The target is a heavy-metal-associated domain-containing protein from Clostridia.

Target sequence: MGSENLILRIEGIRSEDDRLEVKKILESINGVSWVCVDGTAGTAVVVFDPDHTPQDELINAVMEAGYTVKRFFNC

Starting nanobody, numbered sequentially along the chain: EVQLVESGGGLVQPGGSLTLSCAASGFTSSIDFAAWYRQAPGKKRELVAFILAGGSTNYMDSVKGRFTISRDNAKNSVYLQMNSLRAEDTAVYYCAADSDDEDEISWGQGTLVTVSS

Predicted structure:
């Protein structure tokens, strides 16, 4: 109730700068409480409040920055 | 077929310790995202801890410093070491995992942890 987890598989993370950029983009979105980005597999885990932010807003923000979201899962 | 089987749950006194194990089978590639969730009666399932292929881990605030998630890729297994257990940790614990070959998160059937005097 008020918190969900989105797991993103992201292509295009090629450096620590990319990883930090993705992390900052997701953390800046209202309703996101926590972000972890792993550059090895290109996986991001986002804890968010779907009443503030729909999951598509999270996905779109990553794609608008130039990264590809290969797959995603809502847990 | 993909299967996750949790074990290690049981009854323990406050302050005690348990180790949960999650054995994965049927994955054709290595596990990337692995997590433990828990659900207490009448409450929503909540993320407890997760570990990613690169070794990144995270914990919910109430378990930080008490719980440790780990993985053994050779055994295709995920573990949750639970120390300093409290009554509030009582729940059914579920293992969840994903790999590049799967379109969905796989879930185990759960293992019950009861922390009571």
């Amino acid at each position: 109730m008020g918190s969900e987890n989105l797991i993103l598989r992201i292509e295009g993370i090629r450096s620590e700068d990319d990883r930090l950029e993705v992390k900052k983009i997701l953390e800046s979105i209202n309703g996101v409480s926590w972000v972890c980005v792993d550059g090895t597999a290109g996986t991001a885990v986002v804890v968010f409040d779907p009443d503030h932010t729909p999951q598509d807003e999270l996905i779109n923000a990553v794609m608008e920055a130039g990264y590809t979201v290969k797959r995603f899962f809502n847990c | 077929e993909v299967q996750l089987v949790e074990s290690g749950g049981g009854l323990v006194q406050p302050g005690g310790s348990l180790t949960l194990s999650c054995a994965a089978s049927g994955f054709t590639s290595s596990i990337d995202f692995a997590a433990w969730y828990r659900q207490a009666p009448g409450k929503k399932r909540e993320l407890v801890a997760f570990i990613l292929a690169g070794g990144s881990t995270n914990y919910m605030d109430s378990v930080k410093g008490r719980f440790t998630i780990s993985r053994d890729n050779a055994k295709n297994s995920v573990y949750l070491q639970m120390n300093s257990l409290r009554a509030e940790d009582t729940a059914v614990y579920y293992c969840a995992a994903d790999s590049d070959d799967e379109d969905e998160i796989s879930w185990g059937q759960g293992t019950l942890v009861t922390v009571s005097s």

All structures and binding effects described here are inferred by computation rather than measured.

## Candidate 1: L52R+D100Y

In the starting design, which serves as the reference, L52 in CDR2 rests on target D38 and V45, while D100 in CDR3 forms a salt bridge and a backbone hydrogen bond with target R71. With L52R+D100Y in place, predicted binding is far weaker than for the reference. No reliable pose emerges, so the cost may lie in altered packing, the missing negative charge, or both.

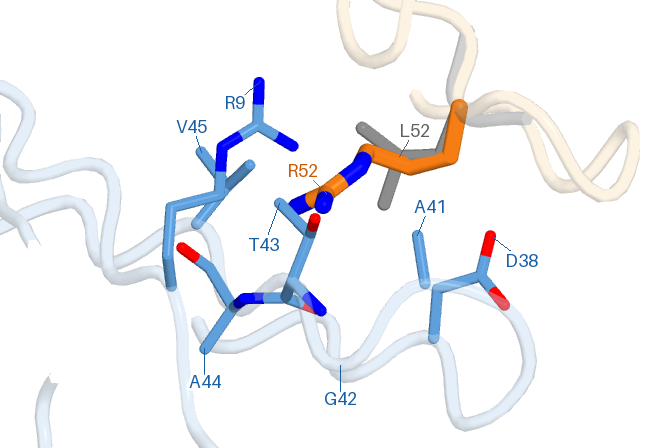
L52R, overlaid on the reference pose near target D38 and V45, with the old side chain gray, the new one orange and target residues blue. Dashes in these pictures mark polar contacts in a single prediction; the discussion ignores those that don't recur across predictions.

## Candidate 2: F33L+D98T

F33 in CDR1 lies against target I7 and V45, and D98 in CDR3 pairs with target R9 while touching F73. F33L+D98T yields a binder predicted to grip the target less firmly than the reference. Its contacts are uncertain. Leucine may cover the hydrophobic patch less fully than a ring, although its effect cannot be separated from that of D98T.

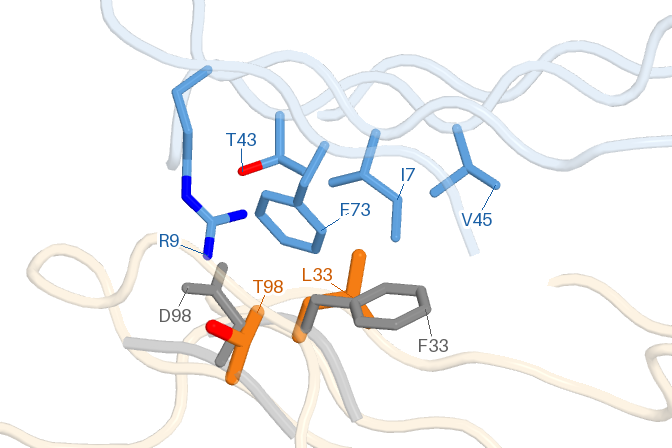
F33L+D98T beside target I7, R9, V45 and F73.

## Candidate 3: F33E+D98L

Here glutamate replaces the ring over target I7 and V45, and leucine replaces the aspartate beside target R9 and F73. The change sharply decreases the binder's predicted affinity, and the complex cannot be modelled with confidence. A plausible cause is the cost of stripping water from a carboxylate placed against two nonpolar side chains.

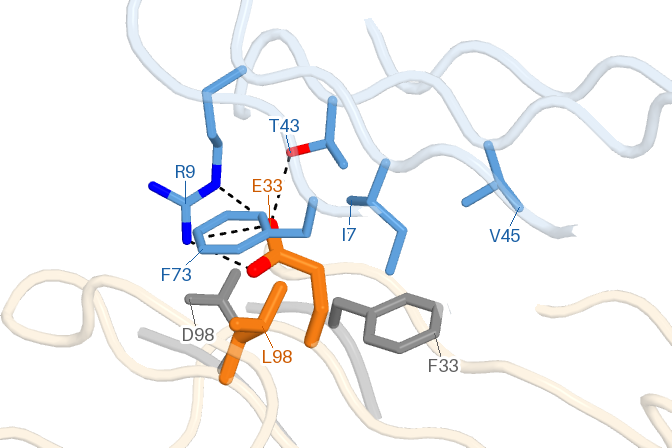
F33E+D98L with target I7, R9, V45 and F73.

## Candidate 4: F33N+S56Y

F33 again gives up its place on target I7 and V45, while S56 in CDR2, which only grazes target C36, becomes tyrosine. With both mutations in place, computed binding is much weaker than for the reference. No dependable structure results, but asparagine is probably too small and polar to stand in for the ring.

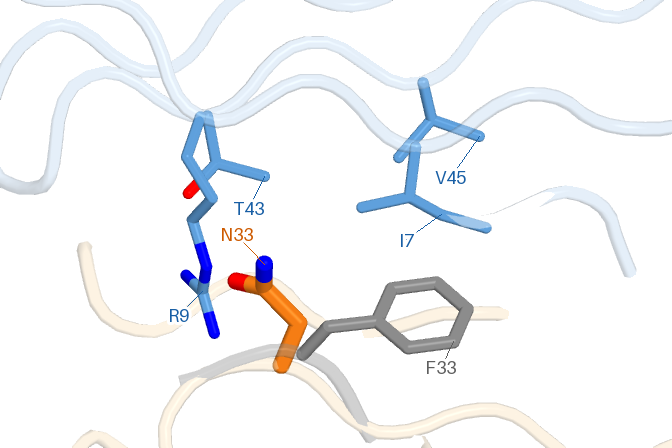
F33N, overlaid on the reference pose near target I7 and V45.

## Candidate 5: F33Y+I105W

This candidate adds a hydroxyl to the ring facing target I7 and V45 and enlarges I105, a CDR3 residue touching target F73 and C75. The resulting binder is expected to hold the target far less firmly than the reference. Its placement is unresolved. Tryptophan is the larger change in shape and may crowd the interface, though neither mutation is tested alone.

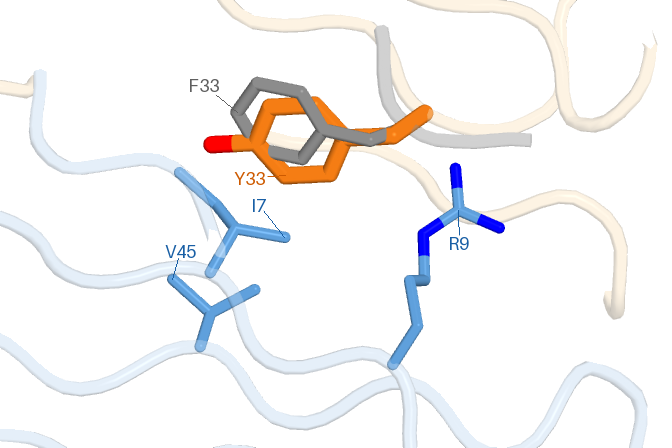
F33Y beside target I7, R9 and V45.

## Candidate 6: L52K+G55R

Two basic residues enter CDR2, where L52 contacts target D38 and V45 and G55 lies at the margin of D38. The change greatly lowers predicted affinity and leaves no trustworthy pose. Although the target's aspartate offers an opposite charge, any attraction may be outweighed by the loss of leucine's fit or glycine's backbone freedom.

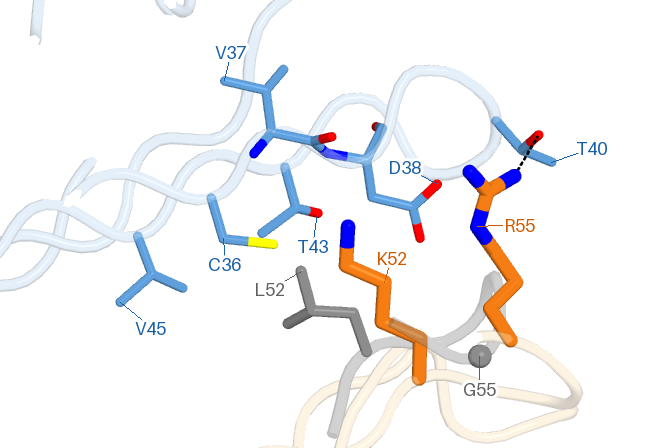
L52K+G55R near target C36, D38, T40 and V45.

## Candidate 7: F50L+L52S

Both mutations shorten CDR2 side chains: F50 covers target W34, C36 and V45, and L52 meets target D38 and V45. With F50L+L52S in place, modelled binding is far weaker than for the reference, which is still the starting design. The new contacts cannot be assigned, but the smaller residues probably bury less nonpolar surface on the target's strands.

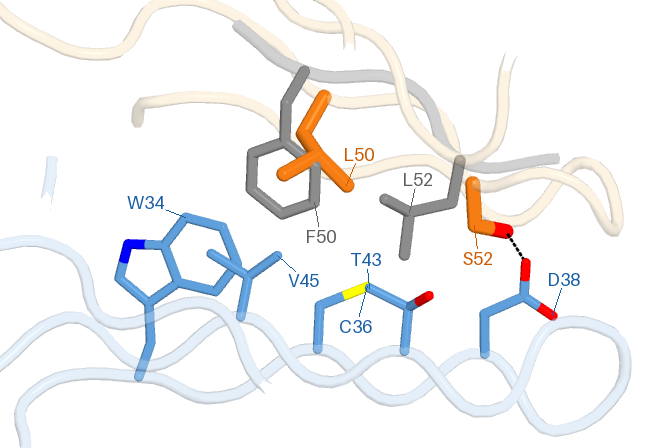
F50L+L52S with target W34, C36, D38 and V45.

## Candidate 8: D32N+D98V

D32 in CDR1 and D98 in CDR3 each form a salt bridge with target R9, and D98 also touches target F73. D32N+D98V yields a binder predicted to grip the target more firmly, and it becomes the reference.

N32 hydrogen-bonds to target R9 and still lies against it, while V98 packs against both R9 and F73. Binder I105 loses contact with target F73, and binder W107 with target C75. Salt bridges carry a desolvation cost, so a neutral hydrogen bond plus nonpolar packing may suit this arginine better than two carboxylates. The gain belongs to the pair.

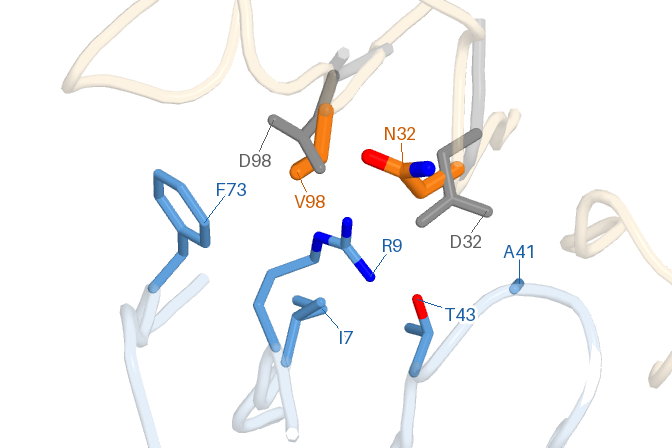
D32N+D98V around target R9, with A41 and F73 nearby.

## Candidate 9: F50L+E102D

In the new reference, F50 sits on target W34, C36 and V45, and E102 in CDR3 makes a backbone hydrogen bond with target R71. F50L+E102D decreases the binder's computed affinity.

Both new residues keep these partners, and binder D103 gains a salt bridge to target R71. However, binder Y37 and L52 lose their packing against target C75 and V45, respectively, and binder S99 loses its backbone bond to R71. Leucine may fill the ring's space less well and subtly reseat the binder, although E102D could contribute.

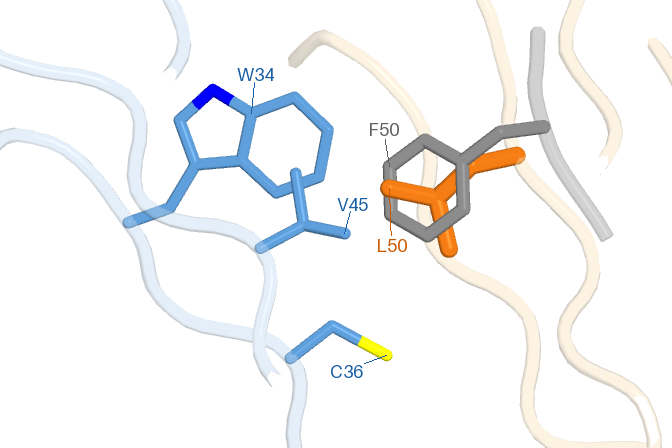
F50L against target W34, C36 and V45.

## Candidate 10: G55I+D100K

G55 only brushes target D38, whereas D100 now forms salt bridges with target R9, K70 and R71. With G55I+D100K in place, predicted binding is much weaker than for the reference.

I55 finds no stable partner, and K100 scarcely reaches target R9. Binder G54 and S99 lose their backbone bonds to target D38 and R71, and N32 no longer packs against R9. New contacts join binder N58 to target C36 and S99 to R9. Repulsion between lysine and the basic cluster is a likely cause, possibly compounded by disturbance of the CDR2 loop.

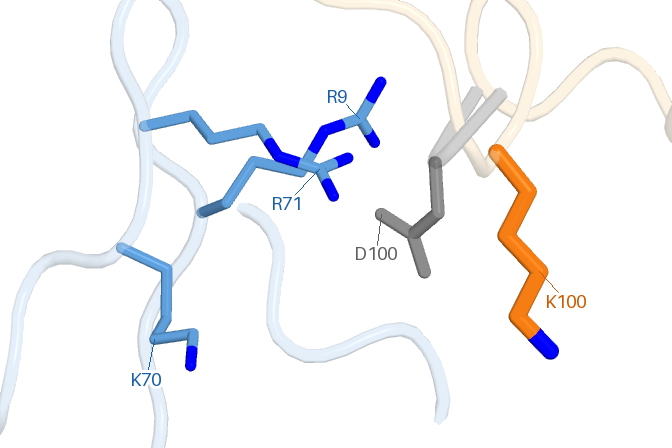
D100K with target R9, K70 and R71.

## Candidate 11: F50Q+E104Y

Glutamine replaces the ring on target W34, C36 and V45, and tyrosine replaces E104, a CDR3 residue in marginal contact with target R71 and F73. This yields a binder expected to grip far less firmly than the reference. No convincing pose is found. Because E104 contributes little contact, placing a polar amide on the hydrophobic patch seems the likelier cause.

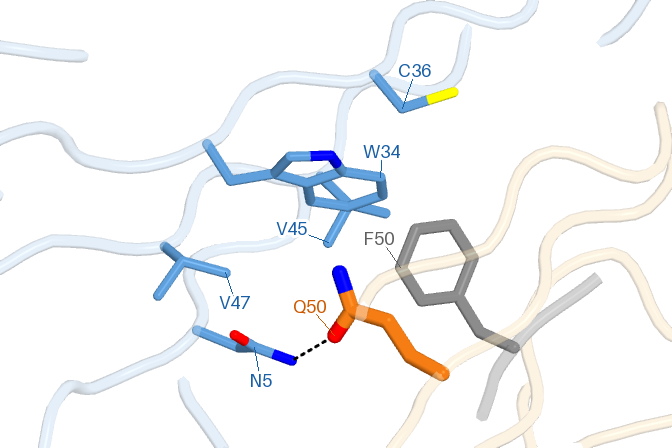
F50Q near target W34, C36, V45 and V47.

## Candidate 12: F33Y+D103P

F33 packs against target I7 and V45, while D103 in CDR3 only skims target R71 and F73. F33Y+D103P increases the binder's predicted affinity, and both mutations pass into the reference.

Y33 keeps the ring's partners, P103 remains peripheral, and binder N32 gains contact with target A41. These small differences do not clearly explain the gain, though proline may stiffen CDR3 in a favorable shape. Tyrosine's acceptance here points to I105W as the liability in candidate 5, with the caveat that the backgrounds differ.

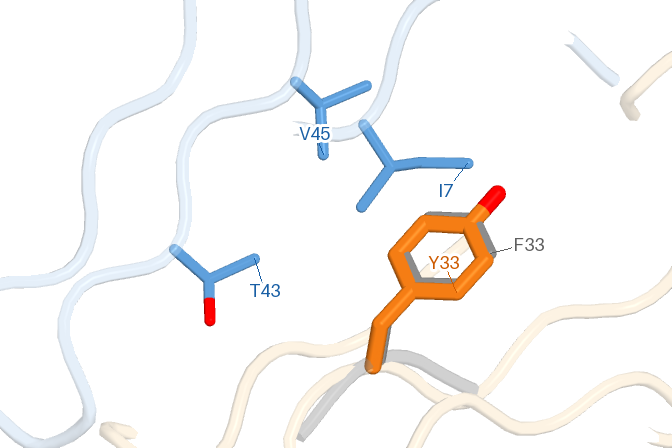
F33Y with target I7, T43 and V45.

## Candidate 13: L52N+S99Q

Amide side chains replace L52, which lies on target D38 and V45, and S99, which has a backbone hydrogen bond to target R71. With L52N+S99Q in place, computed binding is far weaker than for the reference. The binding geometry is uncertain. Asparagine is close to leucine in size, so lost nonpolar character may matter, as may the added bulk in CDR3.

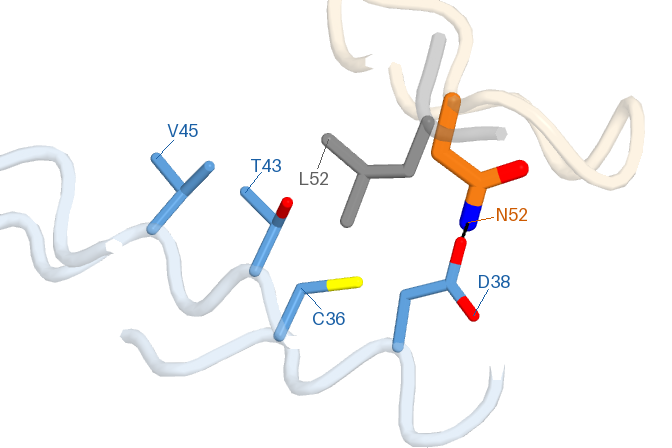
L52N beside target C36, D38, T43 and V45.

## Candidate 14: Y33D+F50K

The binder's Y33 and F50 share target V45, with the former also touching I7 and the latter W34 and C36. Y33D+F50K yields a binder predicted to hold the target much less firmly than the reference, with no reliable placement. Exchanging both rings for charges probably dismantles the hydrophobic center of the interface.

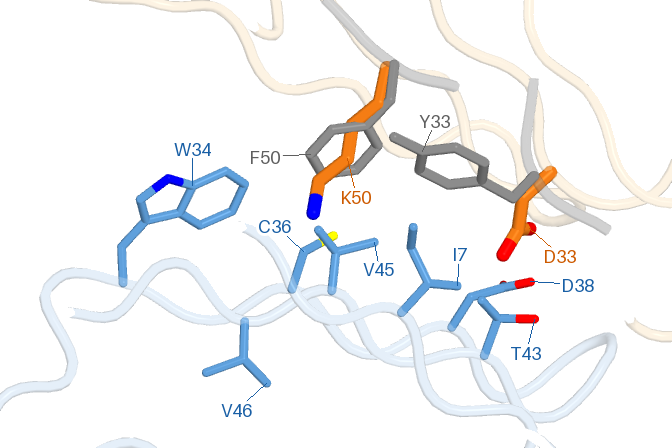
Y33D+F50K, overlaid on the reference pose near target I7, W34, C36 and V45.

## Candidate 15: N32T+V98N

N32 hydrogen-bonds to target R9 and rests against R9 and A41, while V98 contacts target R9 and F73. N32T+V98N greatly reduces modelled affinity.

T32 only grazes target R9, A41 and T43, and N98 hardly reaches F73. Binder S99 loses its bond to target R71, and D100 its bridge to K70. CDR2 gains contacts, through L52 with target T43 and through G55 and S56 with D38, but these apparently cannot offset the loosened hold around R9.

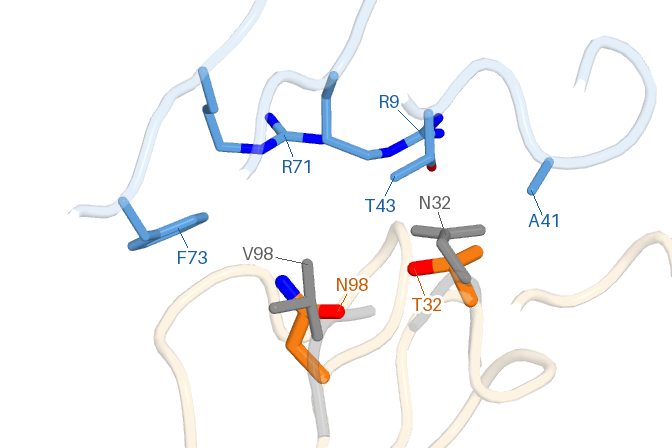
N32T+V98N near target R9, A41, T43 and F73.

## Candidate 16: L52M+A53K

L52 meets target D38 and V45, and its neighbor A53 lightly touches target D38, T40 and A41. With L52M+A53K in place, predicted binding is about the same as for the reference, which is retained.

M52 keeps leucine's partners and adds target C36, A41 and T43, while K53 lies against target T40 and A41. Binder S56 gains packing and hydrogen bonds with target D38, and N32 loses A41. Methionine seems an adequate nonpolar substitute, but the cost of ordering two flexible side chains may cancel the extra contacts.

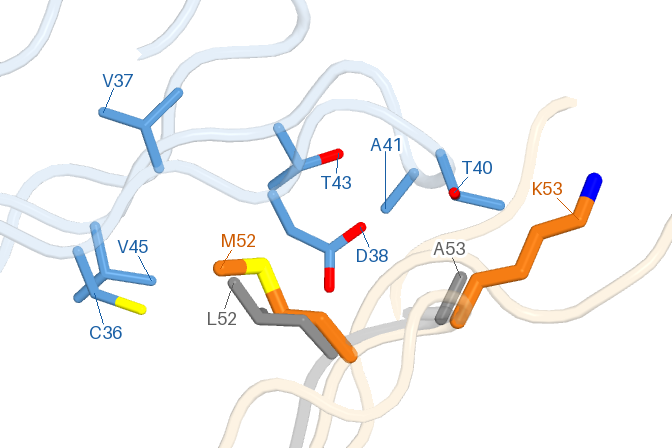
L52M+A53K with target C36, D38, T40, A41, T43 and V45.

## Candidate 17: Y33E+L52E

Glutamate replaces both Y33, on target I7 and V45, and L52, on target D38 and V45. The resulting binder is expected to grip far less firmly than the reference. No credible pose is available, but burying charges beside target V45 is probably costly, and E52 may also be repelled by target D38.

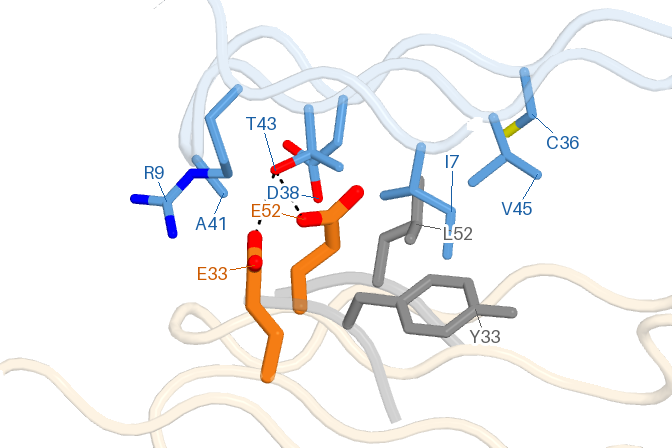
Y33E+L52E near target I7, D38 and V45.

## The resulting design

The best design is candidate 12, which carries D32N+F33Y+D98V+D103P. It is predicted to bind far better than the starting nanobody, and its interface is modelled with confidence.

Final sequence: EVQLVESGGGLVQPGGSLTLSCAASGFTSSINYAAWYRQAPGKKRELVAFILAGGSTNYMDSVKGRFTISRDNAKNSVYLQMNSLRAEDTAVYYCAAVSDDEPEISWGQGTLVTVSS

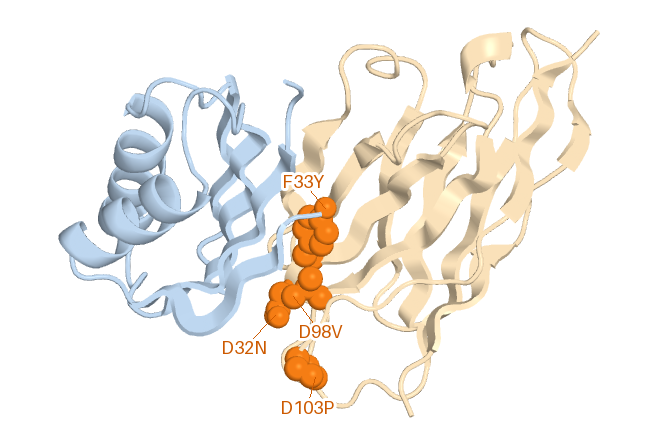
The whole final complex, with the target pale blue, the binder pale orange and side chains that differ from the start as orange spheres.

The predictions favor a hydrophobic center over target I7, W34, C36 and V45, supplied by an aromatic residue at binder position 33, phenylalanine at 50, and leucine or possibly methionine at 52. Beside target R9, they prefer a hydrogen-bonding asparagine at 32 together with a nonpolar valine at 98 over two aspartates. Negative charge appears most useful at binder position 100, facing target R9, K70 and R71. Backbone hydrogen bonds join binder G54 to target D38 and binder S99 and E102 to target R71, and proline at binder position 103 is favored in combination with Y33.

Since every mutation is tested in a pair, the cautions for single positions remain inferences. The predictions argue against charged or small polar residues at binder positions 33, 50 and 52, against lysine at 100, and more tentatively against bulky replacements for G55 or I105. They favor keeping the nonpolar center intact, with polar and acidic groups around it where the target offers matching partners.